# Substitutions in a minibinder against a DUF3347 domain-containing protein

The target was a DUF3347 domain-containing protein from Bacteroidota, possibly represented here by a single domain.

Target sequence: MKKYIITALFSLFAIASVSAQLKSDAQVSKLYQNYISIKDALASDNADKTSKAATEFIKTASAIDYKILSEGNVNTLKKDATAISNASDIAVQRETFFNLSDNMIALTKQFKISANPVFVQYCPMADGSWLSNEKKIINPYYGSSMLSCGSVKSEIK

Starting binder (88 residues): QEEKELNKEQQKEQKMKKKRRKMKKPMAKPFMKLMKRYMRRRSRRNRRNGNGNNEEELLKEYKREKQLFPEIFEILWELMMRRIERRR

Predicted starting complex, target first:
Amino acid sequence: MKKYIITALFSLFAIASVSAQLKSDAQVSKLYQNYISIKDALASDNADKTSKAATEFIKTASAIDYKILSEGNVNTLKKDATAISNASDIAVQRETFFNLSDNMIALTKQFKISANPVFVQYCPMADGSWLSNEKKIINPYYGSSMLSCGSVKSEIK
Amino acid sequence: QEEKELNKEQQKEQKMKKKRRKMKKPMAKPFMKLMKRYMRRRSRRNRRNGNGNNEEELLKEYKREKQLFPEIFEILWELMMRRIERRR
């Protein structure tokens, strides 16, 4: 009797843990979508679109439950996105984007951020990485100056 | 406790990457100037040797070279930086 009660409690705990993980993945997935909007705006050399996309990223990050992402992690992401949002110079936005990209890549190790494959891409000349929904290289650090600088480093399924 | 360790490791890695980028950054602009000059000379040679009066075909060739130019820069830049790092 005690053995069956312990087994039942363990099973309920396992089910609750899976449900919490799915909710966590969905909130981080929305953050990833906002990240992609920032990346695409940078690749298009558009500082205004980059700032607006960073504002949406901040809104999403502010809504994430601190039980899902620690207060320190959320504040770090918001600090970078705020610096991007407030800058009028695309070079300043790109300089900050290095850390934002690295932090988003780190999140892929804990969360399933997309139902579709995600690609880690890297440009040695920029010495910078980013995430993309497609294999085609569209470089956010150089934009039109060197739009195709980079290669796919890994795929996250 | 594991989350705190991952954040600390991530922060250390970001600082190291920023330092590496600062080291590479002064070399990017002179290197790009040199490669742009090389590509302009190559483009002028192609126009002199080309038998194409077709502007569409010339524009197509120019777009192709422009697309390949950044990839060539990336490859040569990476090889150059590896050579510099080995000498240290």

The target site combined a helical face, including Asn73, Phe98, Asp102 and Asn103, with loops and strands around Pro124, Met125, Asp127 and Ser148. The binder approached it with an N-terminal loop and two helices. All structures and outcomes below were computed, and none was confirmed by experiment. Each design was built from, and compared with, the current lead, initially the starting binder.

## Lys24→Glu, Pro70→Leu and Glu74→Arg

These substitutions gave a predicted loss, and the model could not place the binder reliably. In helix 1, Lys24 had formed a salt bridge with target Asp127, which glutamate might repel. In helix 2, Pro70 had grazed target Ser148 and Glu74 had rested against target Pro124. The starting binder remained the lead.

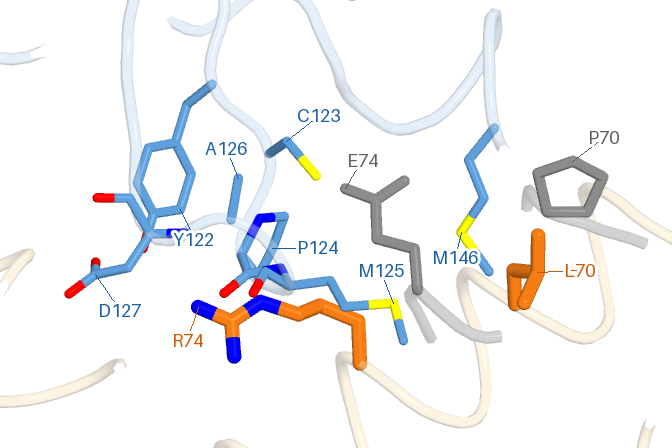
Glu74→Arg and Pro70→Leu overlaid on the starting pose near target Pro124 and Met125, with old side chains gray, new ones orange and target residues blue. Dashes in these pictures mark polar contacts in a single prediction; the discussion ignores those that don't recur across predictions.

## Arg20→His and Arg21→Val

Predicted affinity decreased, leaving no dependable pose, and the pair was dropped. In helix 1, Arg20 had paired with target Asp127, while Arg21 lay against target Phe98 and Asp127. Shorter, largely uncharged replacements probably suited this acidic spot less well.

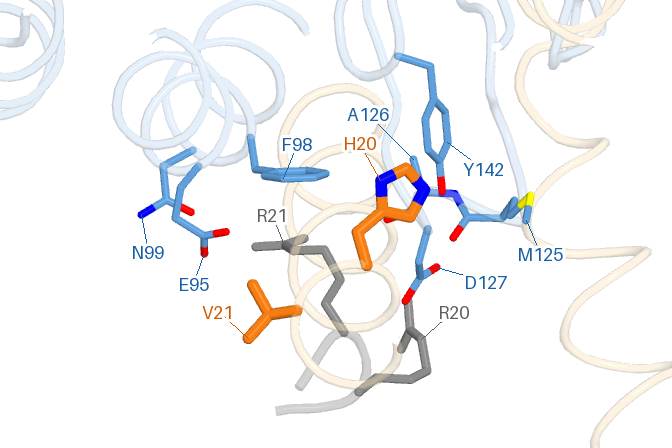
Arg21→Val and Arg20→His overlaid on the starting pose near target Phe98 and Asp127.

## Gln10→Arg and Arg20→Lys

This design was predicted to bind more weakly, with an uncertain pose, and was set aside. Gln10 in helix 1 had hydrogen-bonded to target Asn103 and the backbone of target Asp102. Lysine preserved the charge at binder position 20, so either arginine's shape mattered there or the Gln10 substitution was responsible.

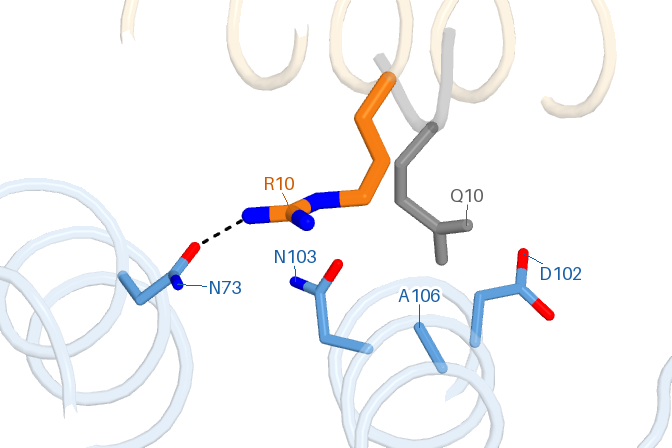
Gln10→Arg beside target Asp102 and Asn103.

## Arg21→Tyr and Glu78→Leu

Computed binding went down, and the lead stood. Tyrosine removed a positive charge beside target Asp127, while Glu78 in helix 2 had only brushed target Pro124. The new pose was too uncertain to interpret.

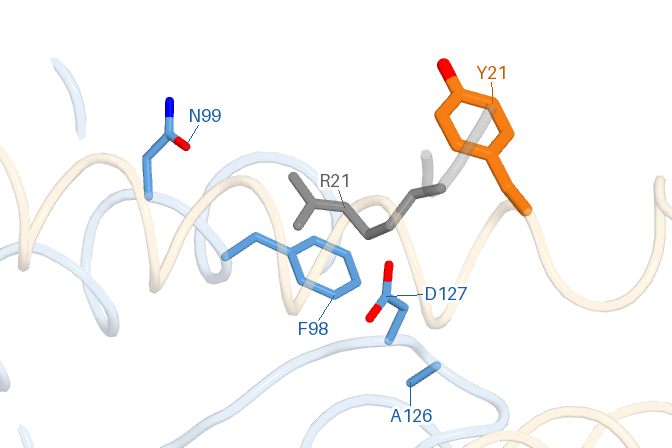
Arg21→Tyr overlaid on the starting pose near target Phe98 and Asp127.

## Arg21→Tyr and Phe31→Thr

The result was a predicted loss with no reliable placement, and neither substitution was kept. Phe31 in helix 1 had packed against target Met125, and threonine offers much less nonpolar surface. The recurrence of Tyr21 cast suspicion on it without isolating its effect.

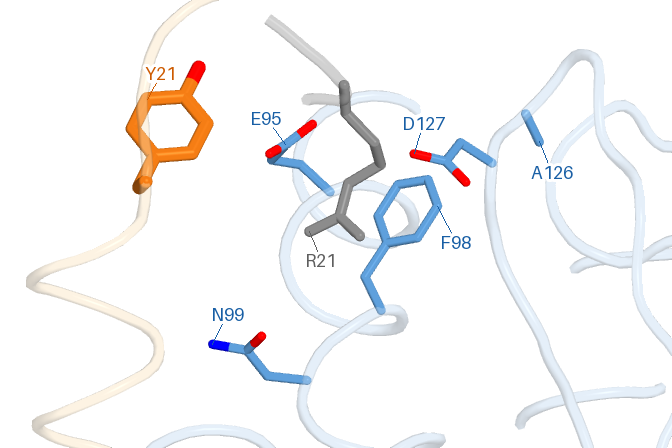
Arg21→Tyr overlaid on the starting pose near target Glu95, Phe98 and Asp127.

## Arg21→Gln and Glu74→Asp

This design was expected to be a weaker binder and was discarded. Glutamine removed the charge near target Asp127, and aspartate shortened the side chain that had reached target Pro124. No trustworthy pose emerged to show which mattered.

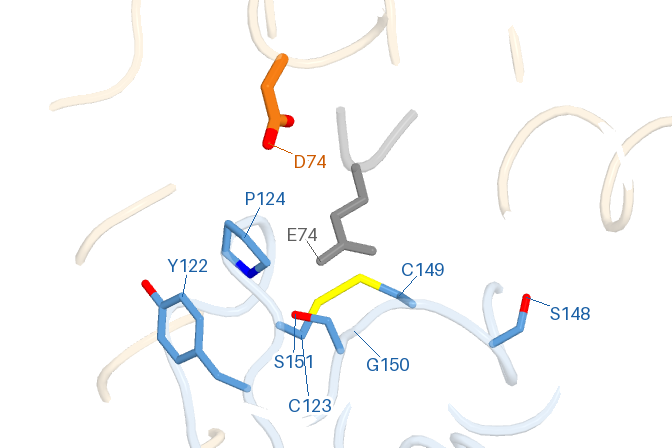
Glu74→Asp overlaid on the starting pose near target Pro124 and Cys149.

## Lys24→Tyr, Ala28→Asn and Glu74→Ser

Predicted affinity decreased, the pose was unresolved, and the lead was unchanged. Tyrosine could not reproduce the salt bridge from Lys24 to target Asp127. Asparagine added polarity where Ala28 in helix 1 had skimmed target Met125, and serine offered less reach toward target Pro124.

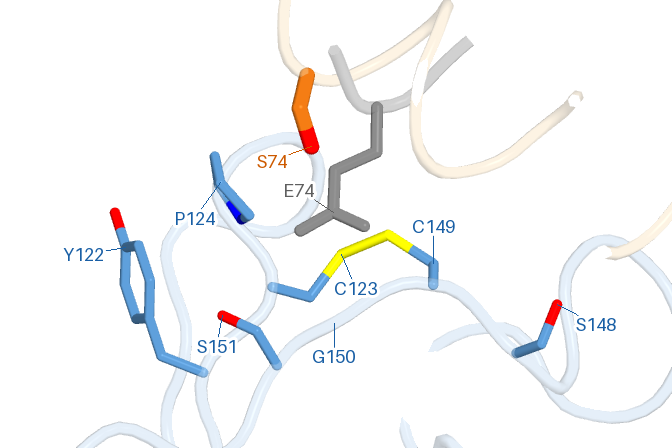
Glu74→Ser overlaid on the starting pose near target Pro124 and Ser148.

## Glu5→Ile and Leu6→Phe

This pair produced a predicted gain and became the current lead. Neither original residue in the N-terminal loop had made steady contact. Ile5 now packed against target Asn73, Ala106, Leu107 and Gln110, and Phe6 against target Asn73, Thr76, Leu77, Asn103, Ala106 and Leu107. Together they appeared to anchor the loop on a partly hydrophobic patch between target helices.

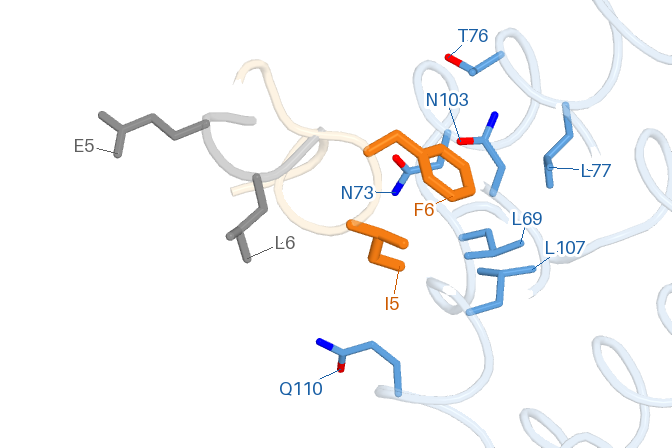
Leu6→Phe and Glu5→Ile near target Asn73, Leu77 and Leu107, with the previous binder overlaid on the new pose.

## Leu59→Glu and Pro70→Met

Computed binding went up sharply, and both helix 2 substitutions were carried forward. Pro70 had rested on target Ser148, whereas Met70 reached target Pro124, Cys149 and Gly150. Binder Lys24 gained hydrogen bonds to target Tyr122 and the Pro124 backbone, and binder Ala28 settled against target Met125, which binder Trp77 left.

Methionine's flexible nonpolar chain plausibly filled this surface better, and removing proline may have steadied the helix. Position 59 made no steady contact in either form, although an indirect contribution could not be excluded.

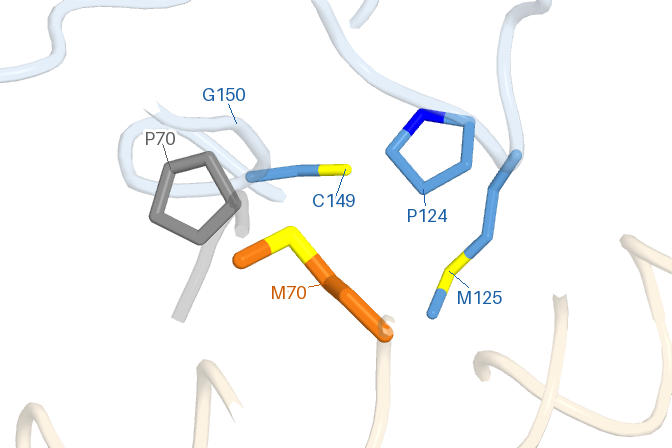
Pro70→Met near target Pro124, Cys149 and Gly150, with the previous binder overlaid on the new pose.

## Arg21→Met and Met35→Tyr

A large predicted loss followed, so the lead was retained. Met21 still touched target Phe98 but lacked arginine's contact with target Asp127 and its salt bridge to target Glu95. In helix 1, Tyr35 kept target Met146 but lost target Met125, as did binder Ala28 and Met32. Both the missing charge and the looser packing may have contributed.

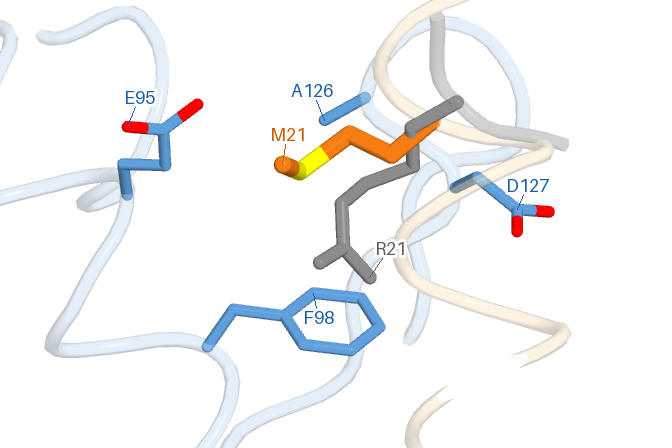
Arg21→Met beside target Glu95, Phe98 and Asp127.

## Gln10→His, Tyr62→Glu and Lys66→Tyr

This design was predicted to bind more tightly and became the current lead. His10 kept the hydrogen bond to target Asn103 and packed on target Asp102 instead of bonding to its backbone. In helix 2, Tyr66 gave up lysine's hydrogen bond to target Ser148 but lay across both Ser148 and Cys149, while position 62 stayed clear of the target. Binder Lys36 gained a hydrogen bond to target Ser145, and binder Arg21 lost its bridge to target Glu95. Added ring packing may have outweighed the lost polar contacts.

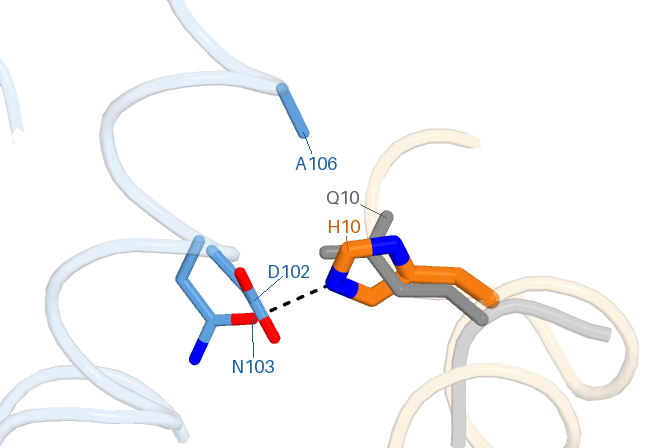
Gln10→His beside target Asp102 and Asn103.

## Lys19→Glu and Met32→Lys

Predicted affinity was essentially unchanged, and these helix 1 substitutions were not adopted. Position 19 had no steady contact before or after. Lys32 kept methionine's packing on target Tyr142 and Met146, lost target Met125, and hydrogen-bonded to target Ser145 in place of binder Lys36. Its long aliphatic stem seemed an adequate stand-in.

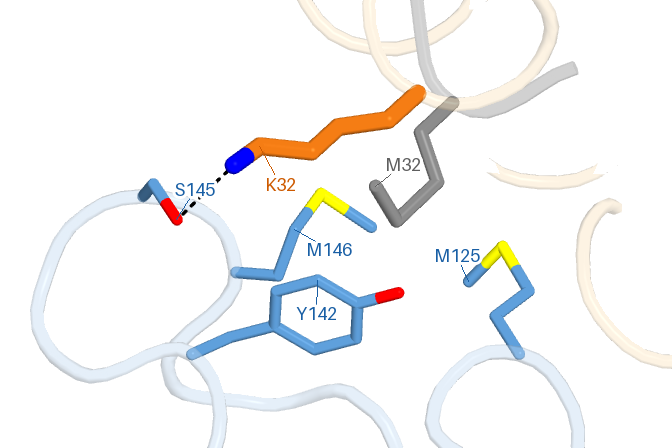
Met32→Lys beside target Met125, Tyr142, Ser145 and Met146.

## Ile5→Gln, Gln14→His and Glu74→Ile

Computed binding fell steeply, and the design was dropped. Gln5 lost isoleucine's packing on target Leu107 and Gln110 and only grazed target Asn73. In helix 1, His14 hydrogen-bonded to target Asn99 and Asp102 but no longer to target Asn103. Ile74 kept target Pro124 and added Cys149, yet the pose shifted and binder Lys24 lost its bond to target Tyr122. A weakened loop anchor was one plausible cause.

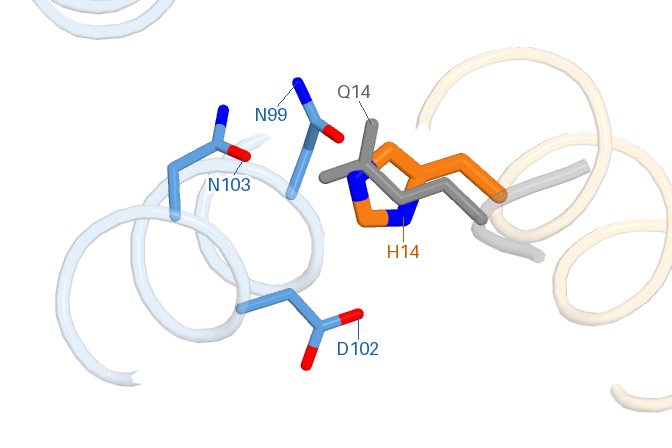
Gln14→His beside target Asn99, Asp102 and Asn103.

## Glu2→Leu and Lys18→Leu

Computed binding stayed about level, and the lead was kept. Loop position 2 only skimmed the target around Ser70, and position 18 in helix 1 only skimmed target Glu95, with either side chain. A new salt bridge between binder Glu59 and target Lys136 brought no evident net benefit.

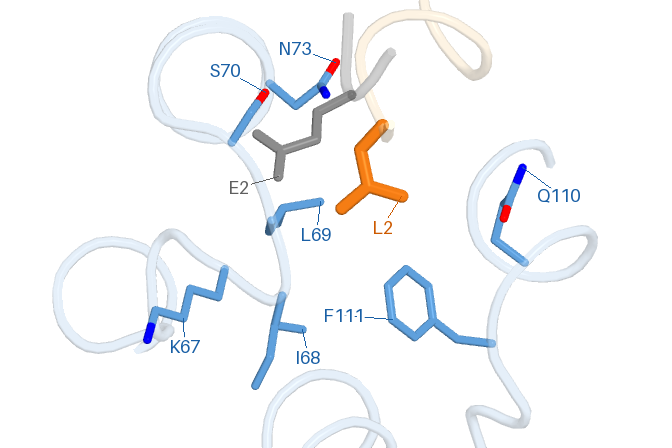
Glu2→Leu near target Ile68, Leu69, Ser70 and Asn73.

## Phe6→Tyr, Arg21→Met and Gln67→His

This design was expected to be a much weaker binder and was not retained. Tyr6 left the patch around target Leu77 and Leu107 for target Gly72 and Asn73, perhaps because its hydroxyl was costly to bury. Binder Ile5 moved partly into the vacated space. Met21 again lacked contact with target Asp127, while position 67 in helix 2 remained marginal near target Ser151.

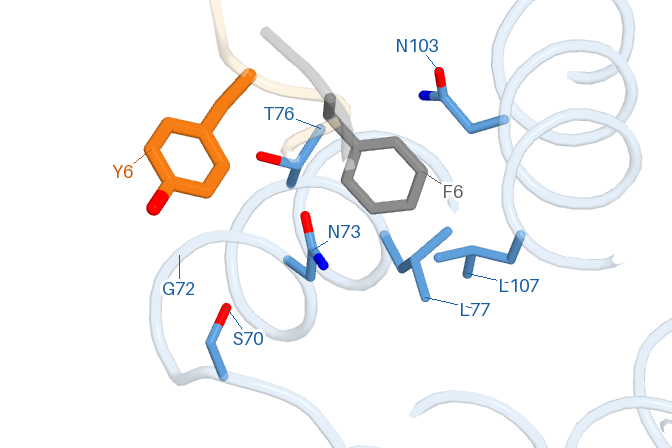
Phe6→Tyr near target Gly72, Asn73, Leu77 and Leu107.

## Ile5→Thr, Lys17→His and Arg21→Leu

Predicted affinity decreased markedly, and the lead stood. Thr5 touched target Ala106 and hydrogen-bonded to target Gln110 but lost target Asn73 and Leu107. In helix 1, His17 reached target Phe98 but reduced the salt bridge with target Asp102 to a hydrogen bond. Leu21 kept target Phe98 and exchanged Asp127 for Ala126. These contacts, and a new bridge from binder Lys25 to target Glu95, apparently could not replace the lost charge and packing.

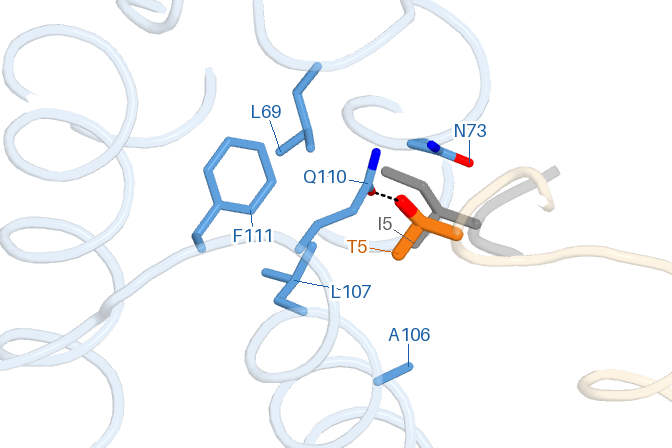
Ile5→Thr near target Ala106, Leu107 and Gln110.

## Lys24→Tyr and Met32→Phe

The pair was predicted to bind far more weakly and was discarded. Tyr24 still bonded to the target Pro124 backbone and packed on target Met125 and Asp127, but lost the Asp127 salt bridge and the Tyr122 hydrogen bond. Phe32 kept target Met125 and Met146 but lost Tyr142. Disruption of lysine's polar network seemed the likelier cause, although neither substitution was tested alone.

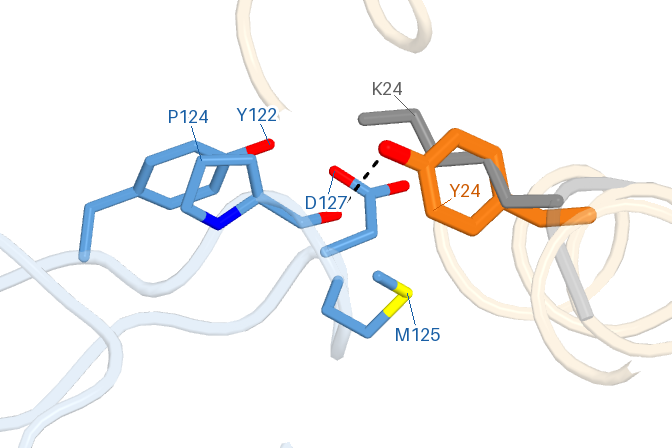
Lys24→Tyr beside target Tyr122, Pro124, Met125 and Asp127.

## Phe6→Trp and Glu74→Lys

The outcome was a large predicted loss, leaving the lead in place. Trp6 kept most of phenylalanine's contacts, losing target Ala106 and adding a hydrogen bond to the target Asn103 backbone. Lys74 left target Pro124 for Cys149 and the Ser148 backbone, and binder Lys24 lost its hydrogen bonds to target Tyr122 and Pro124. That rearrangement may have mattered more than the larger ring.

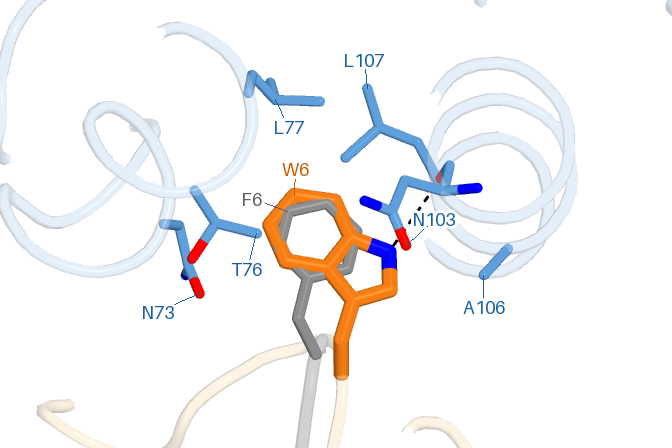
Phe6→Trp beside target Asn73, Leu77, Asn103 and Leu107.

## The final design and the target's preferences

The best design carried Glu5→Ile, Leu6→Phe, Gln10→His, Leu59→Glu, Tyr62→Glu, Lys66→Tyr and Pro70→Met. It was predicted to bind far more tightly than the starting binder, with a confidently modelled interface.

Final sequence: QEEKIFNKEHQKEQKMKKKRRKMKKPMAKPFMKLMKRYMRRRSRRNRRNGNGNNEEELEKEEKREYQLFMEIFEILWELMMRRIERRR

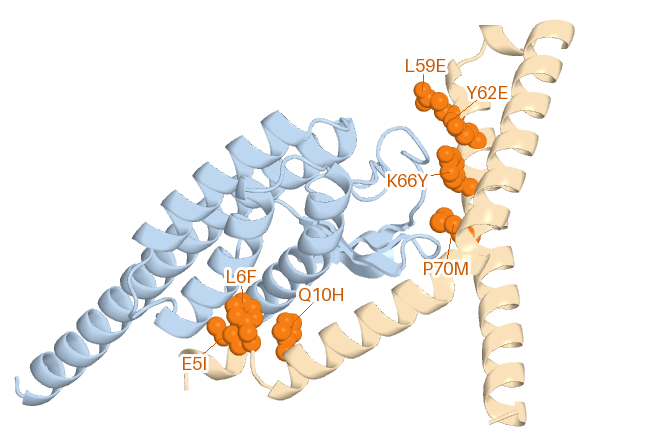
The final complex, with the target pale blue, the binder pale orange and side chains that differ from the start shown as orange spheres.

Because substitutions came in groups, preferences at single positions remained inferences. In the binder's loop, the predictions favored hydrophobic Ile5 and Phe6 against the patch around target Leu77 and Leu107. Along helix 1, they favored hydrogen-bonding His10 and Gln14 at target Asn103, and long cationic side chains facing the target's aspartates: Lys17 at Asp102, and Arg20, Arg21 and Lys24 at Asp127.

On the target's loops, they favored nonpolar packing, with binder Ala28, Phe31, Met32 and Met35 around Met125 and Met146, and binder Tyr66, Met70 and Phe73 across the Pro124 and Cys149 surface. Binder Glu74 was best left against target Pro124, since every design replacing it showed a predicted loss.

Binder positions 2, 18 and 19 appeared tolerant, and position 32 accepted lysine. The predictions argued against polar residues at binder position 5, tyrosine or tryptophan at position 6 and, most consistently, removing positive charge from around target Asp127.